Substitutions in a minibinder against an HD-GYP domain-containing protein

The starting design was an 82-residue minibinder that laid helices 1, 3 and 4 against a largely helical surface of its target, an HD-GYP domain-containing protein from the Terrabacteria group. All structures were modelled, and effects on binding were computed rather than measured.

Target sequence, possibly one domain of the protein: MHEQVENTFFETILALANAMDARDTYTNNHSLRLAYLAEAVCRELHCPEEVIQAVHWAAMLHDIGKIGVPDEILRKPGPLTEEEWSIMRQHPEIGARIVAPIRKLANVAPLIRSHHENFDGSGYPNGLKGEQIPFGARLLAIVDAYGAMTDVRVYRTNRKPAEAIEELRKCSGTQFDPLLVEVFIRILEKDATRPLDPSVLGRFG

Starting binder: SDDDDDREALFDAFRFFRVIFRDPELRDRFDRFLERHRDDDDFDDGEDFFRELMRLFRRAFRGNDAFNDAADRFFDFLDELD

Here is the predicted structure of the unmutated complex.
């Protein structure tokens, strides 16, 4: 692909992502906050810069596939029907396919595709389990869940950080990678006194 | 060729934007726009393509301030490429 076409398409996607934040019920800055938190985990784990950049863009673009979800579904104040859920659950794959033509995001598309996979294999779209899920997608799942619980929303009050941390622990080993949950909680609580297991440091990146 | 594969991937990605165009007239215009450019032998720089695409999006997102601000920055970006 011609570099100018690729760069122009990337700018088009960024414009759409900005509109998507306004369509979803999140406040402005939701994706920026996720990127900040995910990068903090990556720096704690001493991830290579390439990994940090991939995680940054995955956080910024993870919900771009919601551009394909009708406003009536996306902004619905009540529970979704099963048919509406089948449409909503497509957004990770749609998002990955939207960014796929952009070669400088080649390592980002798999993270977007898999950010709703669950560590125990019960997620979507592919039912990946454990380390079959890319590292950045396992990380993004945790950060996205925390952000969703603590961000201001149109329809409900947000949870306190301590309540969100308790939910992350409850879902550790099922929805979330347990090693990444512990690293993330350390960062949130700013507890640097507990050394990381050296085997964790060697697994990322 | 590699250019044919890249172009096919790009147009596959564009199929997902169709649902944005809730107005049947706009949706038909988007479909014809994609079909015309899919067969365009000289789709090299894409500037005219992306200008027209963004104009279609602007009509679909009429009244959306966040999108219109982003669209203005996008057209400024394209003008600086010229």
């Amino acid at each position: 692909m011609h570099e100018q076409v690729e760069n122009t398409f990337f700018e088009t996607i960024l414009a759409l992502a900005n509109a998507m934040d306004a369509r979803d019920t999140y406040t402005n800055n939701h994706s920026l906050r996720l990127a900040y938190l995910a990068e903090a985990v990556c720096r704690e784990l001493h991830c290579p810069e390439e990994v940090i950049q991939a995680v940054h863009w995955a956080a910024m673009l993870h919900d771009i596939g919601k551009i394909g979800v009708p406003d009536e579904i996306l902004r619905k104040p009540g529970p979704l029907t099963e048919e509406e859920w089948s449409i909503m659950r497509q957004h990770p794959e749609i998002g990955a396919r939207i960014v796929a033509p952009i070669r400088k995001l080649a390592n980002v598309a798999p993270l977007i595709r898999s950010h709703h996979e669950n560590f125990d294999g019960s997620g979507y779209p592919n039912g990946l389990k454990g380390e079959q899920i890319p590292f950045g997608a396992r990380l993004l799942a945790i950060v996205d869940a925390y952000g969703a619980m603590t961000d201001v929303r149109v329809y409900r009050t947000n949870r306190k950080p301590a309540e969100a941390i308790e939910e992350l622990r409850k879902c550790s080993g099922t929805q979330f990678d347990p090693l990444l949950v512990e690293v993330f909680i350390r960062i949130l609580e700013k507890d640097a006194t507990r050394p990381l297991d050296p085997s964790v440091l060697g697994r990322f990146g | 060729s590699d250019d044919d594969d890249d172009r096919e991937a790009l147009f596959d990605a564009f199929r997902f934007f169709r649902v944005i165009f809730r107005d049947p007239e706009l949706r038909d215009r988007f479909d014809r726009f994609l079909e015309r450019h899919r067969d365009d032998d000289d789709f090299d720089d894409g500037e005219d393509f992306f200008r027209e695409l963004m104009r279609l999006f602007r009509r679909a997102f009429r009244g959306n301030d966040a999108f219109n601000d982003a669209a203005d920055r996008f057209f400024d970006f394209l003008d600086e490429l010229d």

Binder helix 1 covered a hydrophobic patch that included target Phe9, Leu16, Ile67 and Ile98, while helices 3 and 4 followed the target helix running through Gln4, Thr8, Thr12 and Ala19. Phenylalanines supplied much of the binder's packing. Each trial was built on and compared with the baseline, the best design at that point.

Trial 1 combined Asp12Glu with Ala13Trp and was predicted to weaken binding. The tryptophan kept alanine's contacts with target Ile98 and Pro101, reached Phe9 and Arg97, and hydrogen-bonded to the Ile98 backbone. However, binder Glu12 lost the aspartate's salt bridge to target Arg97. That loss or crowding by the indole may have outweighed the added packing, and neither substitution was kept.

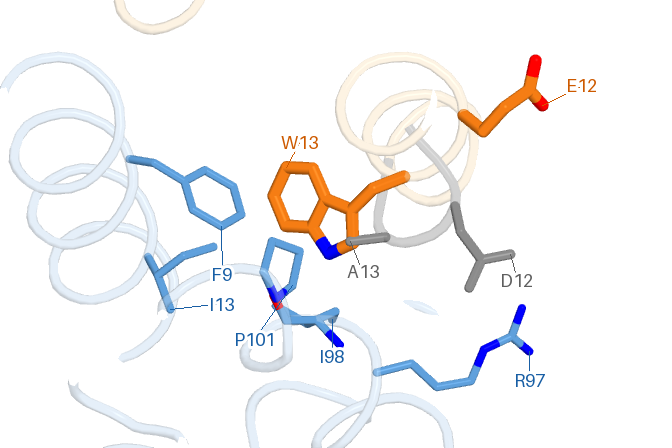
Ala13Trp and Asp12Glu beside target Phe9, Arg97, Ile98 and Pro101, with old side chains gray, new ones orange and target residues blue. In every panel, a dashed line is a polar contact in that particular model; the description keeps to bonds found in a majority of the models.

In trial 2, Asp6Glu and Asp69Arg raised predicted affinity. Binder Glu6 preserved the packing and backbone hydrogen bond with target Met1 and added a salt bridge to Arg103, plausibly because its extra methylene extended the carboxylate's reach. Binder position 69 had no steady target contact before or after, although an effect of its charge reversal could not be excluded. Both substitutions entered the baseline.

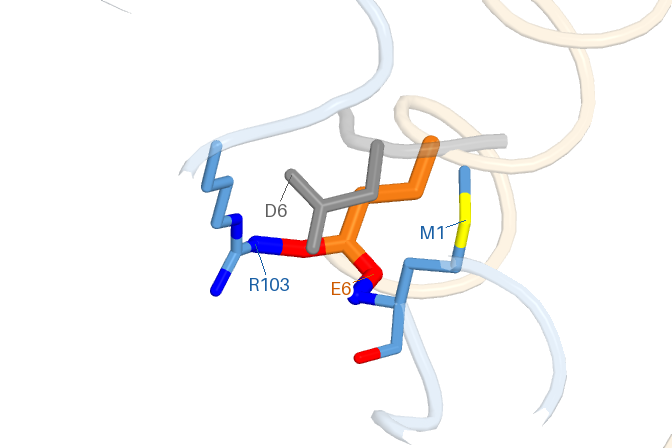
Asp6Glu with target Met1 and Arg103.

Trial 3, Phe16Leu with Phe17Leu, scored about level with the baseline. Both leucines still touched target Ile98, but binder position 16 gave up target Ile94 and position 17 gave up Phe9. Nearby, binder Arg22 lost a salt bridge to target Asp71 and gained a backbone hydrogen bond to Val69. Aliphatic side chains appeared adequate on this patch, but the pair was not adopted.

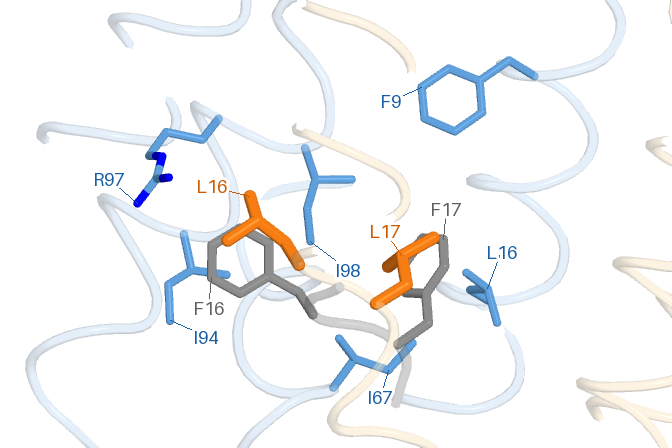
Phe16Leu and Phe17Leu among target Phe9, Leu16, Ile67, Ile94, Arg97 and Ile98.

Trial 4 paired Phe14Leu with Phe16Leu and was predicted to strengthen binding. Binder Leu14 packed against target Phe9 as the ring had, while binder Leu16 again kept target Arg97 and Ile98 but not Ile94. Binder Phe67 also gained contact with target Leu16. Smaller side chains may have let the crowded aromatic face settle, though neither substitution was tested alone. Both were carried forward.

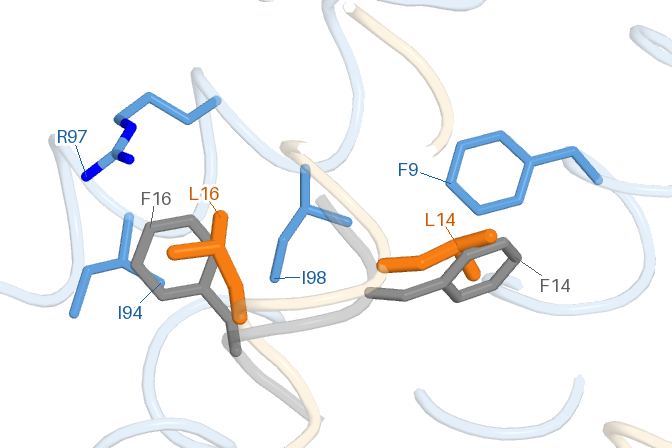
Phe14Leu and Phe16Leu against target Phe9, Ile94, Arg97 and Ile98.

With the reversions Glu6Asp and Leu16Phe in trial 5, predicted affinity fell. The restored ring regained target Ile94, but the shorter aspartate no longer reached Arg103. This fitted a useful role for that salt bridge without isolating it, and the binder retained Glu6 and Leu16.

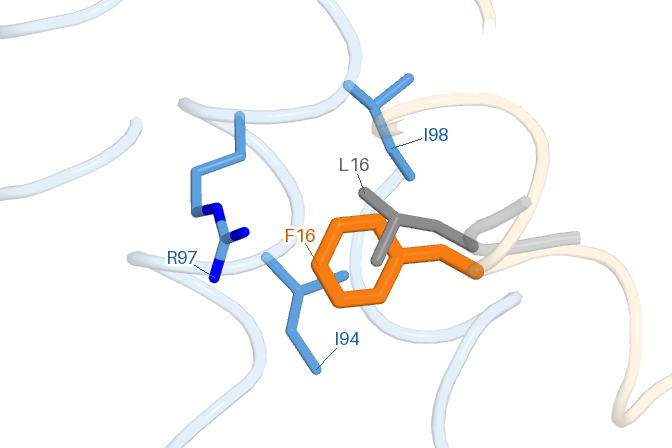
Leu16Phe beside target Ile94, Arg97 and Ile98.

Trial 6 introduced Phe67Asn and Phe77Leu in helix 4 and scored far below the baseline. Binder position 67 traded packing against target Leu16 and Ala19 for a hydrogen bond to Arg23. Position 77 moved from target Glu11 to Ala15 and Asn18, suggesting that the helix had slid. Removing a hydrophobic anchor could explain the shift, and the pair was discarded.

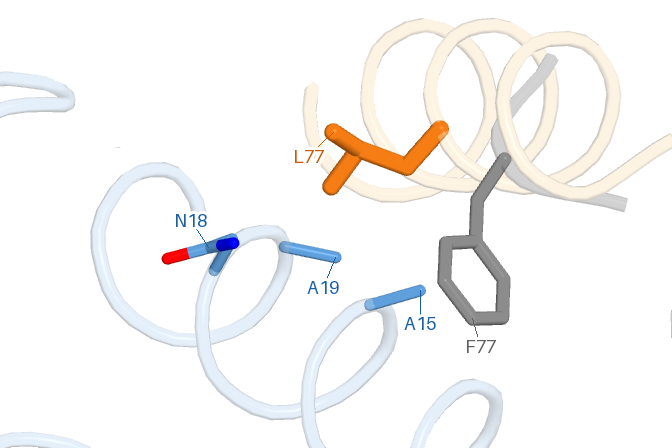
Phe77Leu near target Ala15, Asn18 and Ala19, with the old binder superimposed on the new pose.

Phe50Val and Ala70Ser, in trial 7, were predicted to weaken binding greatly. Binder Phe50 had spanned target Val5, Thr8 and Phe9, whereas the valine met only Glu11. Binder Ser70 hydrogen-bonded to target Asn18 in place of alanine's packing against Ala15. The binder took a different pose, perhaps because valine could not fill the ring's space, and the baseline stood.

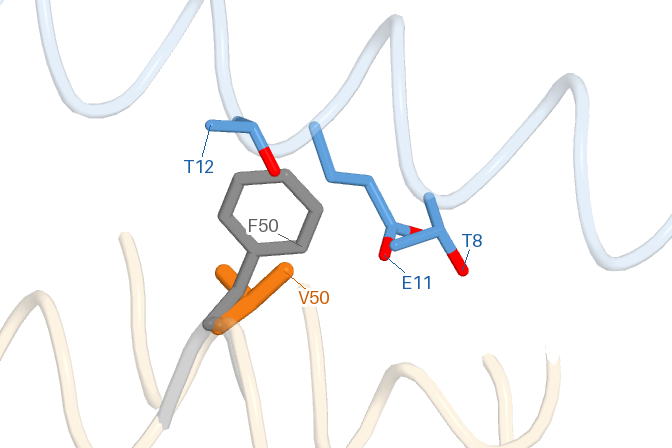
Phe50Val near target Thr8, Glu11 and Thr12, with the old binder overlaid on the new pose.

Trial 8 tested Phe77Arg alone, and predicted affinity dropped. The arginine formed a salt bridge with target Glu11, against which the ring had rested, while binder Asp45 lost its hydrogen bond to target Gln4. The ion pair, which carries a desolvation cost, apparently did not make up for aromatic packing, so Phe77 stayed.

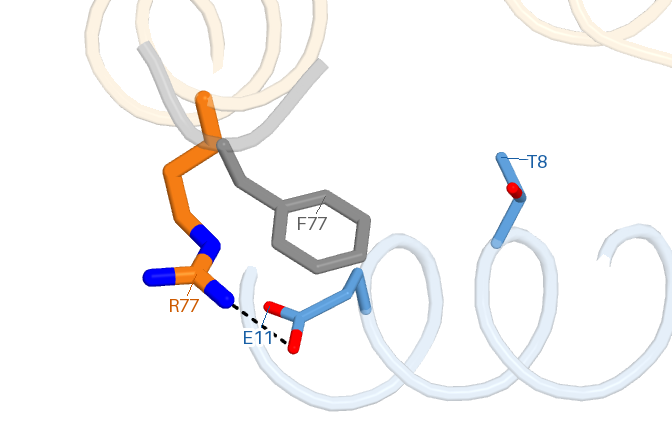
Phe77Arg with target Thr8 and Glu11.

In trial 9, Ala70Val with Phe77Leu scored far below the baseline. The two positions kept their respective target partners, Ala15 and Glu11, so local contacts did not explain the result. Farther away, binder Asp45 lost target Gln4, and binder Glu6 stopped packing against target Met1. The branched valine may have nudged the binder out of place. Neither substitution was retained.

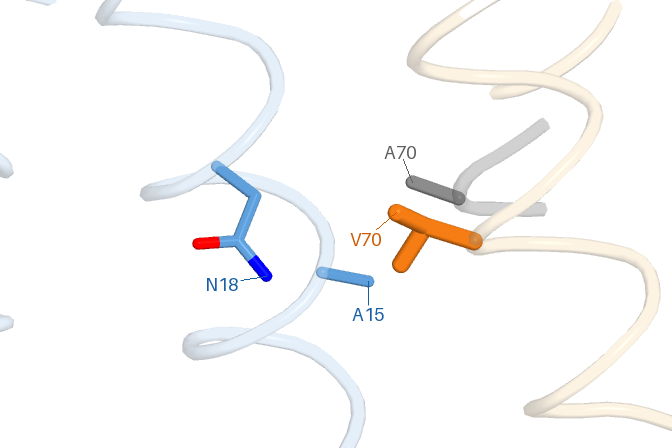
Ala70Val facing target Ala15 and Asn18.

Trial 10 made the loop substitution Asp45Glu, which was predicted to weaken binding. The aspartate had both packed against and hydrogen-bonded to target Gln4, but glutamate found no lasting partner. Since the charge was unchanged, side-chain length probably mattered, and Asp45 was kept.

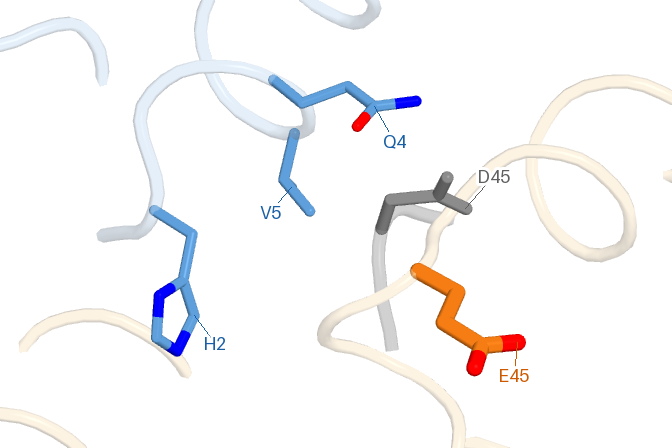
Asp45Glu beside target His2, Gln4 and Val5.

Trial 11 combined Asp45Gly and Ala70Arg, and predicted affinity fell sharply. Glycine gave up target Gln4 and only grazed Val5, which binder Phe43 also ceased to contact. The arginine reached target Asn18 as well as Ala15. A looser loop, excess bulk at binder position 70, or both could have been responsible, and the pair was dropped.

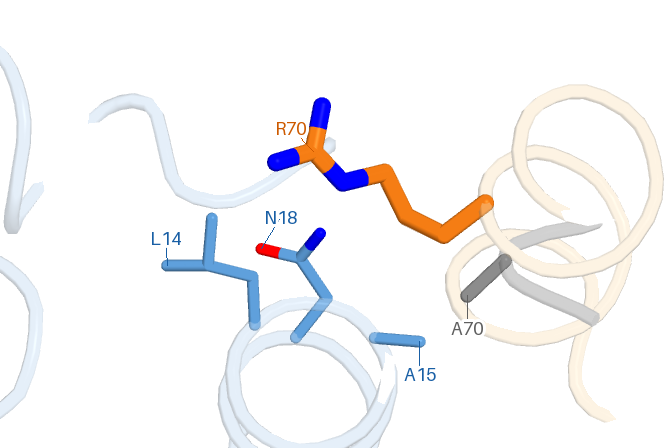
Ala70Arg with target Leu14, Ala15 and Asn18.

Ala66Ile and Arg73Thr, in trial 12, scored below the baseline. Isoleucine turned a marginal contact with target Ala22 into fuller packing, while threonine lost arginine's light touch on Asn18. These contacts offered little explanation, although two beta-branched residues may have destabilized helix 4. The baseline was unchanged.

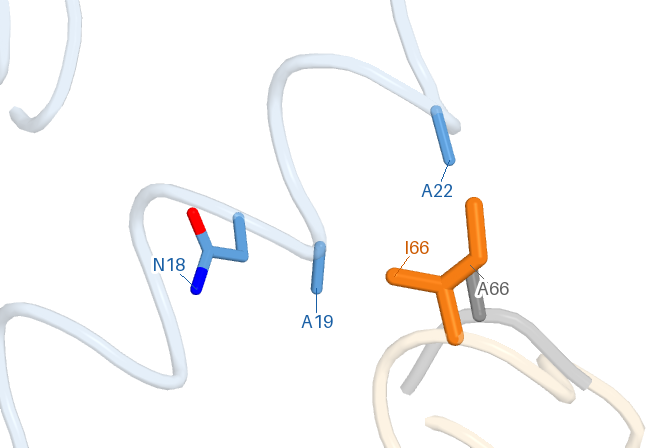
Ala66Ile near target Asn18, Ala19 and Ala22.

Trial 13 tested Phe74Val alone and was predicted to strengthen binding. The ring had contacted target Thr8, Glu11 and Thr12, and valine kept only Thr12. However, binder Ala66, Phe77 and Leu78 gained contacts with target Ala19, Asn7 and Thr8, respectively. Removing bulk seemed to let helix 4 seat better along its length, and Val74 joined the baseline.

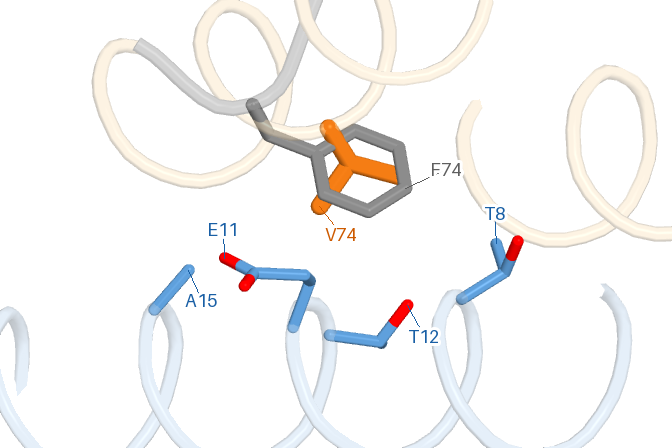
Phe74Val against target Thr8, Glu11, Thr12 and Ala15.

In trial 14, Phe17Gln and Phe61His lowered predicted affinity steeply. Binder Phe17 had covered target Leu16, Ile67 and Ile98, and binder Phe61 had also met Ile67. The variant could not be placed reliably, leaving its contacts unknown. Polar side chains probably suited this hydrophobic patch poorly, and both phenylalanines were retained.

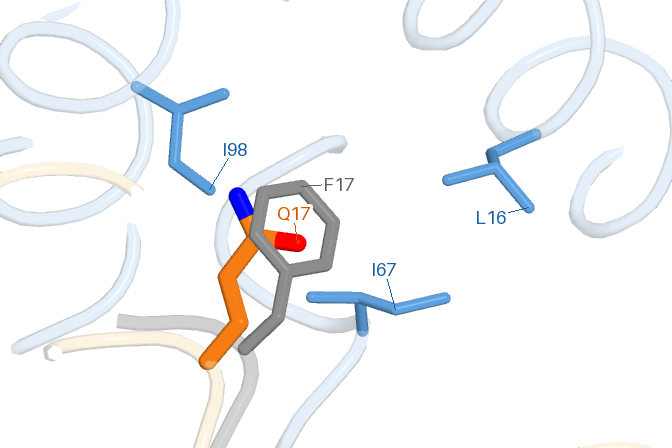
Phe17Gln near target Leu16, Ile67 and Ile98, with the variant superimposed on the earlier design's pose.

Trial 15, Val74His, scored far below the baseline. Histidine kept target Thr12, added a hydrogen bond to it and reached Glu11, but the binder's Ala66 and Phe77 lost target Ala19 and Asn7. A ring here may again have propped the helix away, with the added cost of burying polar atoms. Valine was kept.

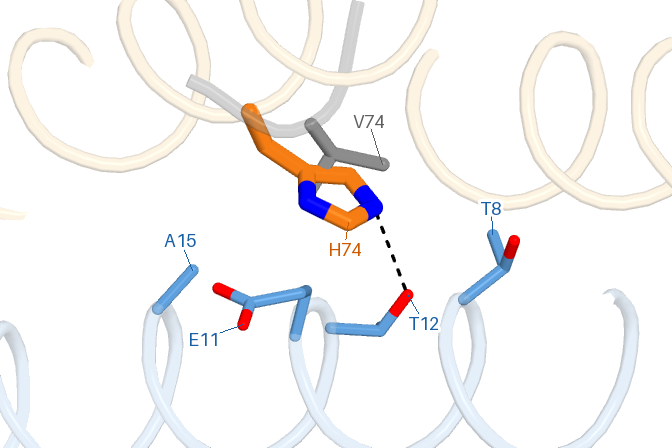
Val74His against target Thr8, Glu11, Thr12 and Ala15.

The best design was therefore that of trial 13, carrying Asp6Glu, Phe14Leu, Phe16Leu, Asp69Arg and Phe74Val. It scored far above the starting design, and its interface was modelled with confidence.

Final binder: SDDDDEREALFDALRLFRVIFRDPELRDRFDRFLERHRDDDDFDDGEDFFRELMRLFRRAFRGNDAFNRAADRVFDFLDELD

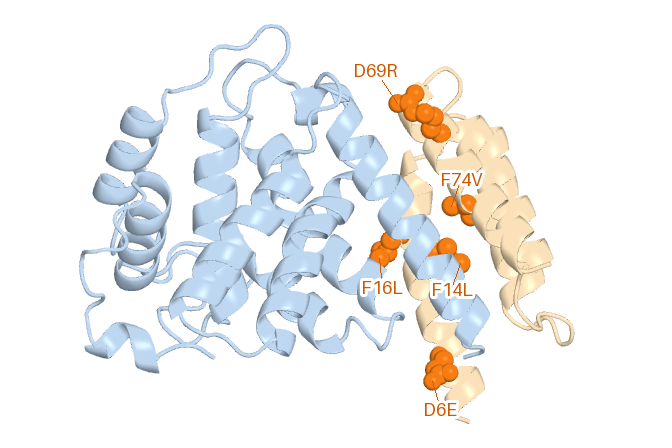
The final complex, with the target pale blue, the binder pale orange and side chains that differ from the start as orange spheres.

For this target, the predictions favored a hydrophobic binder face, with Phe17, Phe57, Phe61 and Phe67 around target Leu16 and Ile67, Phe50 over target Val5, Thr8 and Phe9, and Phe77 against target Glu11. Smaller nonpolar residues fitted between these anchors: leucine at binder positions 14 and 16, alanine at 13 and 70, and valine at 74. Leucine also appeared tolerable at 17. At the edges, the models favored acids of matching reach, namely Glu6 for target Arg103 and Asp45 for target Gln4. Single substitutions argued against a ring at binder position 74, arginine at 77 and glutamate at 45. Paired ones argued, less decisively, against polar residues at 17, 61 or 67, shrinking 50 or 77, and enlarging 70. An added hydrogen bond or salt bridge was generally disfavored when it came at the expense of hydrophobic packing.